Interviewer: An arginine on a target helix stands out at this site, met by several binder side chains at once. The target is the bacterial bifunctional isochorismate lyase/aryl carrier protein, and the design is a 69-residue minibinder.

The target sequence is: MTTPVLLVIDVLNDFTKQHSDADRASLIGGINDLAHTVRSANGRVIWVRQEFAPDLNDAFLGMRLHNDRVTIVGTVGAQLDDGLQPAEQDTIIVKKRYSAFFGTELDAILRRPIDTTLIICGLNTHACVRTSVIDAYQRDYDVVIATDVTRSYDQQHHLISLRYLGARIARLKTNDEIANMLTVSQ

The starting binder is: NADEAFDLLLKAIVEKDRALAKKALKIIEASDSDDSENLEFLRTIAKSKGIKPGKMSMEELVEALIASN

Structure prediction before any mutation:
Amino acid sequence: MTTPVLLVIDVLNDFTKQHSDADRASLIGGINDLAHTVRSANGRVIWVRQEFAPDLNDAFLGMRLHNDRVTIVGTVGAQLDDGLQPAEQDTIIVKKRYSAFFGTELDAILRRPIDTTLIICGLNTHACVRTSVIDAYQRDYDVVIATDVTRSYDQQHHLISLRYLGARIARLKTNDEIANMLTVSQ
Amino acid sequence: NADEAFDLLLKAIVEKDRALAKKALKIIEASDSDDSENLEFLRTIAKSKGIKPGKMSMEELVEALIASN
């Protein structure tokens, strides 16, 4: 029996504000419900933020070249979406690159792959989600992507990435299917 | 081949292009490939959009996905 861990990637004000009110509400509500489900199954919830210095010295090369000012330290944009409901026992980590594993404490926080079911969601399917899923897979984690609460601003790359990842890398499940999976495992 | 036609089918869904979808579906049908993984993928995407796939065929799933956009 494995312990479920939910990894919520980059659901931050700077990214969610680009969605319609209805789409944002659906995403945020679905994540809050999924986080509750995972905690109720004695799992853990890890919130991943992306954050850069105001001078962009720690940002991607492309951001520095184009002066892309997104998720900047000290701004509301760098915070978890205002509608999210993190709990006191949850963990928050900060990354500077696409993968939640790259240059973070995530490896030290997670238990052994054999003891863990890693459930990944958030933004963007083809970028930070995709690279984090691949990094988890190459560490031998049993990976589930929560498809109800994973988004991309590019719908074509969203579908292509889910198809690729779902073939051999991760299981694709809706929130209801995840809830059922966690109940049956008890 | 069937995988390339399925990529076209996904593009057609995103663009709501029924003519392209019909063309891609004909190629997939003619290919004699095992479509079970691609069908299950479409079922998963449909569920994520609130569609109940039931026993829908691939063509029915594609139409439902285009209509839901």
């Amino acid at each position: 029996m494995t312990t479920p861990v939910l990894l919520v990637i980059d659901v931050l004000n700077d990214f969610t504000k680009q969605h319609s009110d209805a789409d944002r509400a659906s995403l945020i509500g679905g994540i809050n419900d999924l986080a509750h489900t995972v905690r109720s199954a004695n799992g853990r919830v890890i919130w991943v933020r992306q954050e850069f210095a105001p001078d962009l010295n720690d940002a991607f090369l492309g951001m520095r070249l184009h002066n892309d000012r997104v998720t900047i330290v000290g701004t509301v944009g760098a915070q978890l979406d205002d509608g999210l409901q993190p709990a006191e026992q949850d963990t928050i980590i900060v990354k500077k690159r696409y993968s939640a594993f790259f240059g973070t404490e995530l490896d030290a926080i997670l238990r052994r792959p054999i003891d863990t079911t890693l459930i990944i969601c958030g933004l963007n399917t083809h970028a930070c989600v995709r690279t984090s899923v691949i990094d988890a897979y190459q560490r031998d984690y049993d990976v589930v992507i929560a498809t109800d609460v994973t988004r991309s601003y590019d719908q074509q790359h969203h579908l292509i990435s889910l198809r690729y990842l779902g073939a051999r890398i991760a299981r694709l499940k809706t929130n209801d299917e995840i809830a059922n999976m966690l109940t049956v495992s008890q | 081949n069937a995988d390339e036609a399925f990529d076209l089918l996904l593009k057609a869904i995103v663009e709501k292009d029924r003519a392209l979808a019909k063309k891609a579906l004909k190629i997939i049908e003619a290919s004699d490939s095992d479509d079970s993984e691609n069908l299950e993928f479409l079922r998963t995407i449909a569920k994520s959009k609130g569609i109940k796939p039931g026993k829908m065929s691939m063509e029915e799933l594609v139409e439902a996905l285009i209509a839901s956009n």

Designer: That arginine is the target's R163. All structures and outcomes here are computed predictions, not measurements. Residues we number above 100 are the target's, and the rest are the binder's. Each step mutates the template, the best design so far.

Interviewer: Take V to L at position 14, where the first helix meets Q155 and Q156. Keep, cut, or indifferent?

Designer: Cut; predicted binding worsens. Leucine retains both contacts and reaches L159 too, but may be too bulky to sit comfortably.

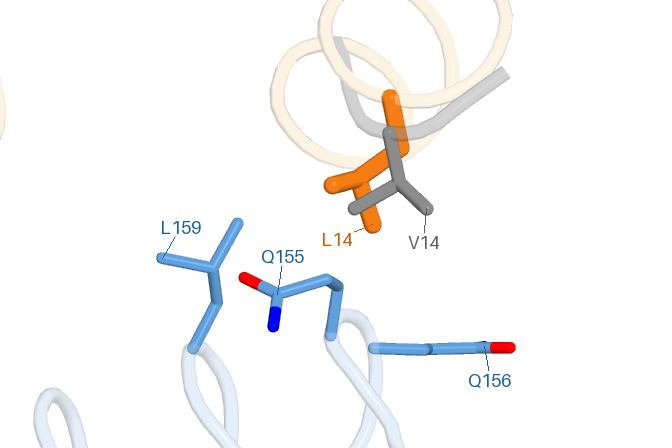
V to L at position 14 beside Q155, Q156 and L159, with the old side chain gray, the new one orange and target residues blue. Throughout, dashed lines are the polar contacts of just the one model drawn; some don't hold up in repeat predictions, and the text doesn't count them.

Interviewer: Is F to M at position 6, which rests against R163 from the same helix, a downgrade?

Designer: No, a predicted upgrade, and it becomes the template. Methionine also lies against R163, and its flexible chain may follow the arginine's shape better than a rigid ring.

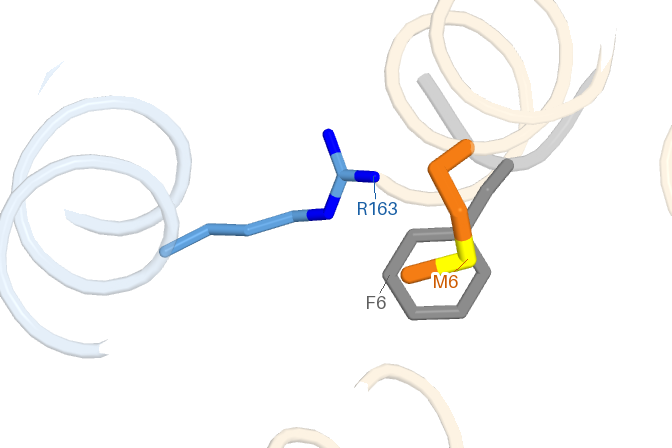
F to M at position 6, beside the target's R163.

Interviewer: On the third helix, S48 hydrogen-bonds to T147 in a target loop. Does S to D at position 48 make the binder stickier?

Designer: No, far less sticky in the prediction. The hydrogen bond survives, but the new carboxylate sits near the target's D148, and the two probably repel. The binder's K47 also loses contact with T174.

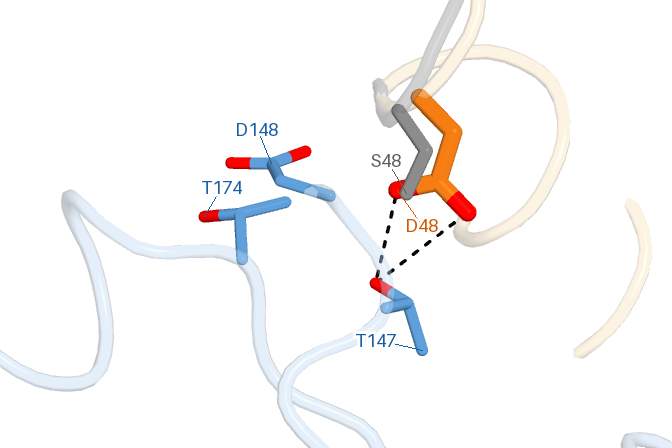
S to D at position 48, with the target's T147, D148 and T174.

Interviewer: Now F to H at position 41, I to M at 45 and S to K at 48. F41 touches L162, R163 and L172, I45 touches L159, and S48 bonds to T147. Is affinity intact?

Designer: No, predicted affinity drops sharply, and the binder cannot be placed reliably. Polar histidine may suit the leucine patch poorly, but the three effects cannot be separated.

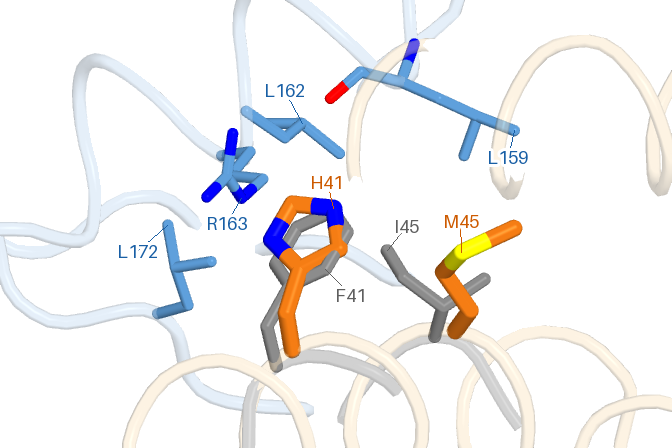
F to H at position 41 and I to M at 45, overlaid on the template's pose beside L159, L162, R163 and L172.

Interviewer: N38, on the third helix, hydrogen-bonds to R163. Which way does affinity move with N to D at position 38?

Designer: Upward, as modelled, so D38 joins the template. It forms a salt bridge with R163, which apparently outweighs the loss of D7's bridge to that arginine.

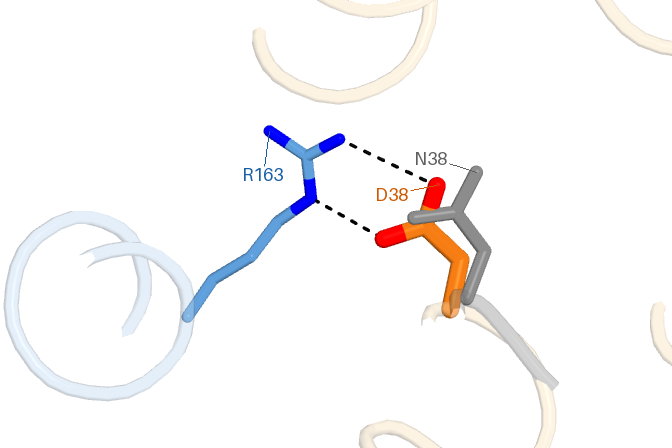
N to D at position 38, beside the target's R163.

Interviewer: Would A to E at position 67, on the fourth helix with no lasting target contact, bind better or worse?

Designer: Neither; predicted binding is about the same, and the template stands. Glutamate finds no partner either.

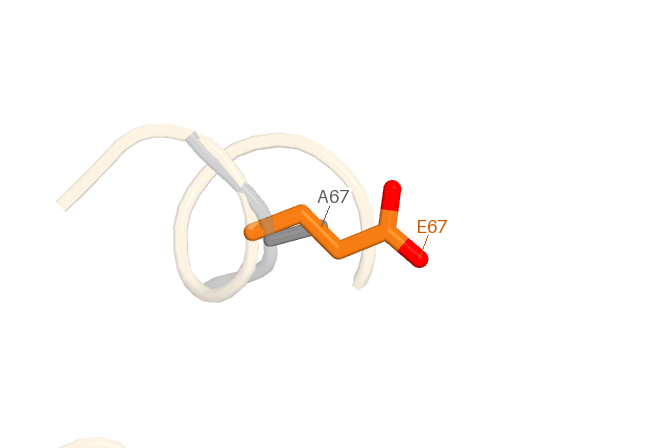
A to E at position 67, with no target residue near enough to show.

Interviewer: Give me a call on N to S at position 1, L to F at 10 and S to T at 48. N1 is off the interface, L10 touches L159 and I160, and S48 now bonds to T147 and D148.

Designer: Keep; predicted binding improves, and all three carry forward. F10 spans L159, I160 and R163, while T48 keeps the bond to T147 but not D148, and S1 stays unengaged. D7 gains contact with I160 and a backbone hydrogen bond to Q156. The ring's broader coverage may help, though its share is not isolated.

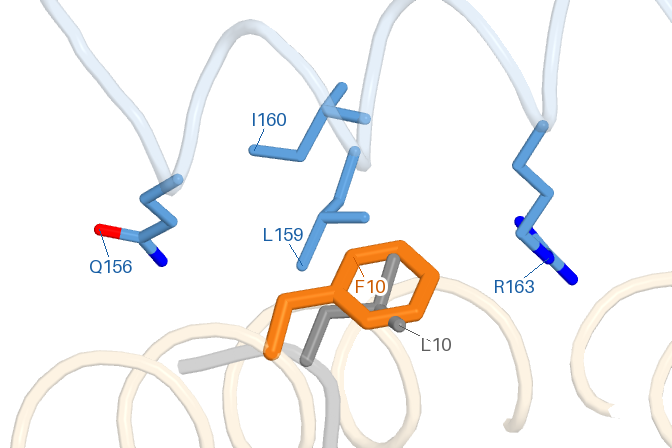
L to F at position 10, with the target's Q156, L159, I160 and R163.

Interviewer: Consider V to L at position 14, T to I at 44 and T to E at 48, which currently touch Q155, L172 and T147 respectively. A downgrade?

Designer: Yes, a large predicted one. L14 adds Q156 and L159, I44 stays on L172, and K11 gains a backbone hydrogen bond to Q156. But E48 loses its hydrogen bond and only grazes T147 and D148. Both leucine at 14 and an acid at 48 hurt earlier, so either could contribute.

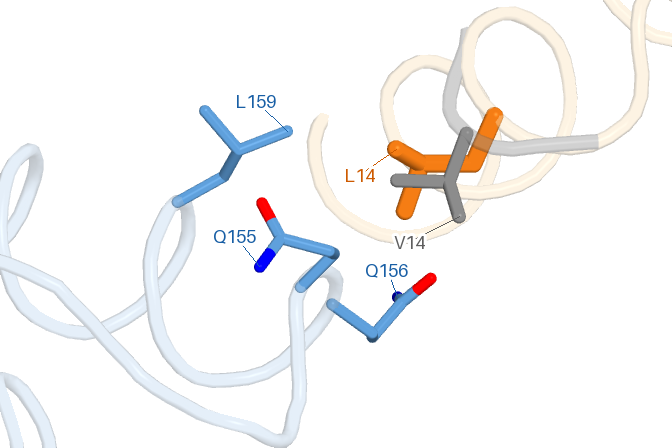
V to L at position 14, with the target's Q155, Q156 and L159.

Interviewer: D7 touches I160 and has that backbone bond to Q156. Does D to T at position 7 make the binder stickier?

Designer: No, about equally sticky by prediction, so D7 stays. Threonine keeps the bond and loses I160, suggesting that this contact adds little.

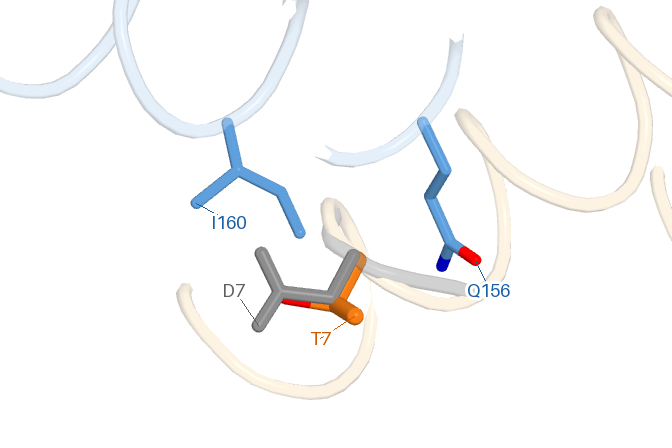
D to T at position 7, with the target's Q156 and I160.

Interviewer: Next, K to R at position 11, D to M at 38 and F to Y at 41. K11 touches Q156, D38 pairs with R163, and F41 sits among L159, L162, R163 and L172. Does affinity hold?

Designer: No, computed affinity falls steeply, leaving no trustworthy pose to read. Methionine cannot form the salt bridge, and tyrosine may push a hydroxyl among the leucines, but both explanations are inferences.

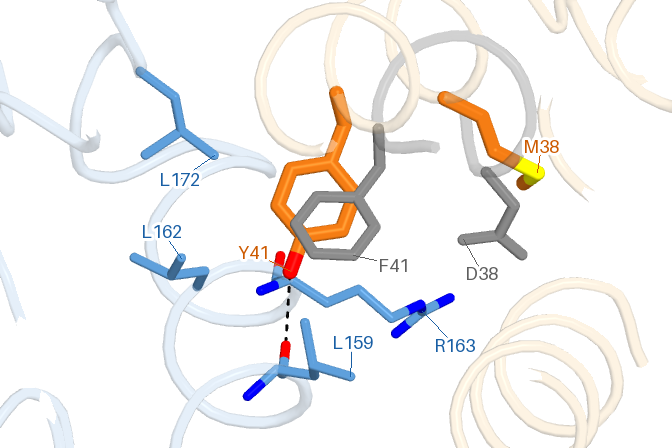
F to Y at position 41 and D to M at 38, with the target's L159, L162, R163 and L172.

Interviewer: Then D to Y at position 7, F to Y at 10 and E to A at 37. D7 meets Q156 and I160, F10 covers L159, I160 and R163, and E37 forms a salt bridge with R168. Where does affinity go?

Designer: Downward, in the prediction. Y7 preserves the old contacts, but Y10 loses R163, and A37 gives up R168 and merely brushes R163. D3's salt bridge and M6's contact with R163 also vanish, so a looser hold on both arginines may be responsible.

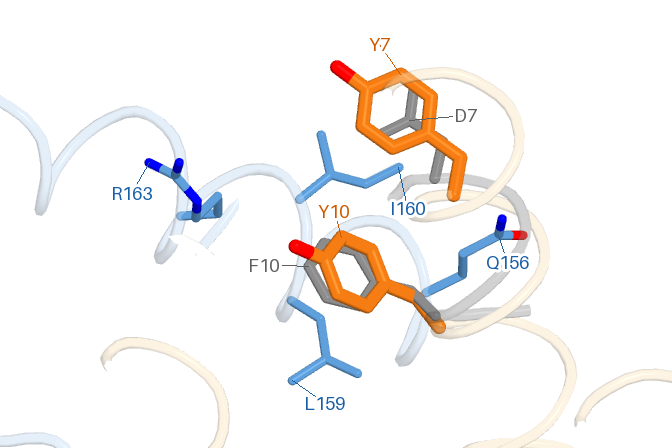
F to Y at position 10 and D to Y at 7, with the target's Q156, L159, I160 and R163.

Interviewer: Would M to L at position 6, which leans on R163, bind better or worse than the template?

Designer: Worse, as modelled. Leucine still touches R163, but the arginine trades its bridge with D3 for one with E37. With phenylalanine also trailing methionine, a flexible, unbranched chain seems to fit best.

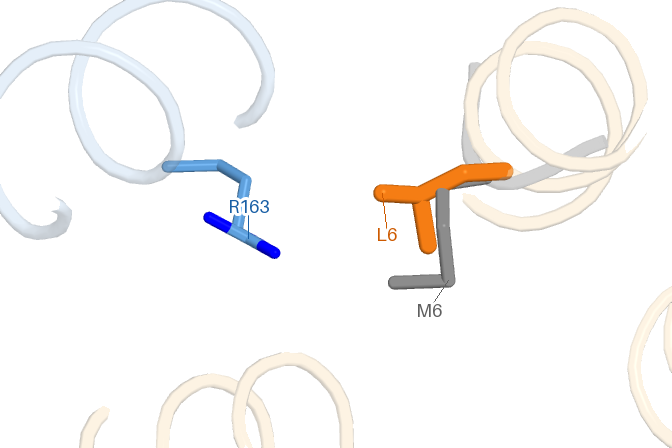
M to L at position 6, beside the target's R163.

Interviewer: Take F to L at position 10, E to D at 37 and T to A at 48. The originals cover L159, I160 and R163, pair with R168, and bond to T147, respectively. Keep, cut, or indifferent?

Designer: Cut; predicted binding is much worse. L10 reaches only L159, D37 has no steady partner, and A48 touches T147 without a hydrogen bond. D7 also loses Q156 and I160. All three side chains shrink, and the losses probably add up.

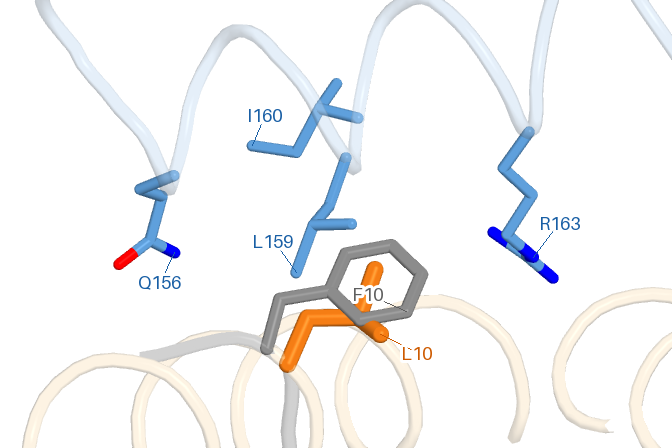
F to L at position 10, with the target's Q156, L159, I160 and R163.

Interviewer: What about D to E at position 7, F to Y at 10 and K to I at 47? D7 and F10 lie along the target helix from Q156 to R163, and K47 forms a salt bridge with E177. Is that a downgrade?

Designer: Yes, a severe one by prediction. E7 and Y10 keep their positions' contacts, but I47 loses the bridge and only skims T174. R163 again gains E37, while losing D3 and M6. The missing charge pair and that rearrangement are both plausible causes.

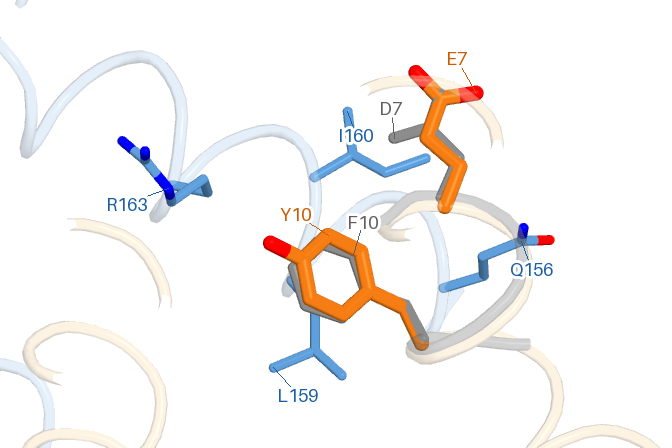
F to Y at position 10 and D to E at 7, with the target's Q156, L159, I160 and R163.

Interviewer: On this template, does A to E at position 67, still off the interface, make the binder stickier?

Designer: No, it is expected to be about equally sticky, presumably because glutamate again makes no lasting contact. Alanine stays.

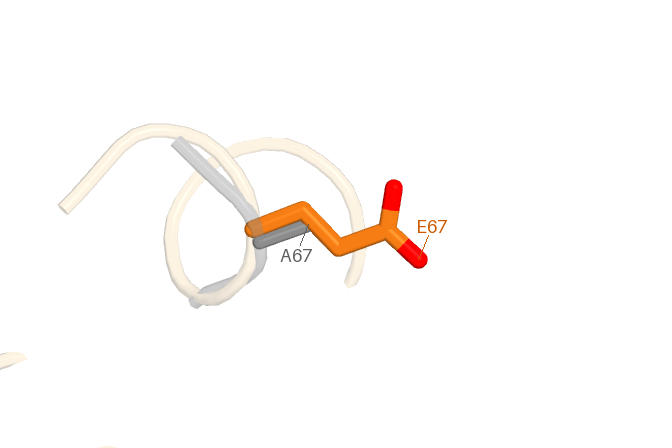
A to E at position 67, with no target residue within drawing range.

Interviewer: Which design is best overall?

Designer: The one carrying S1, M6, F10, D38 and T48. It is predicted to bind far better than the start, with a confidently modelled interface.

Its sequence is: SADEAMDLLFKAIVEKDRALAKKALKIIEASDSDDSEDLEFLRTIAKTKGIKPGKMSMEELVEALIASN

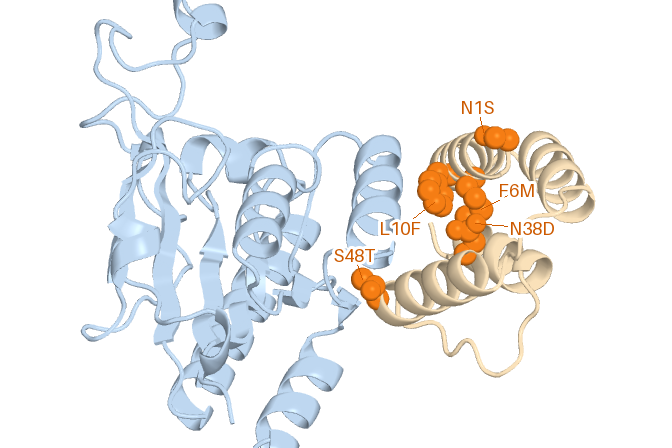
The final complex, with the target pale blue, the binder pale orange and side chains that differ from the start as orange spheres.

Interviewer: So what does this target want from a binder?

Designer: The predictions favor surrounding R163, with acids at binder positions 3 and 38 for its charge, and methionine at 6 and phenylalanines at 10 and 41 along its length. Single mutations support M6, D38 and a compact valine at 14; the other preferences rest mainly on contacts and combined changes.

Together, F10, F41, T44 and I45 cover the hydrophobic patch of L159, I160, L162 and L172. At the edges, the favored design pairs E37 with R168 and K47 with E177, and offers T147 a small, neutral hydroxyl side chain at 48.

The predictions argue against an acid at 48, near the target's D148, and against leucine at 6 or 14. Less certainly, they disfavor polar rings at 10 or 41 and removing the charges at 37, 38 or 47. Position 7 tolerates threonine, and 67 tolerates glutamate.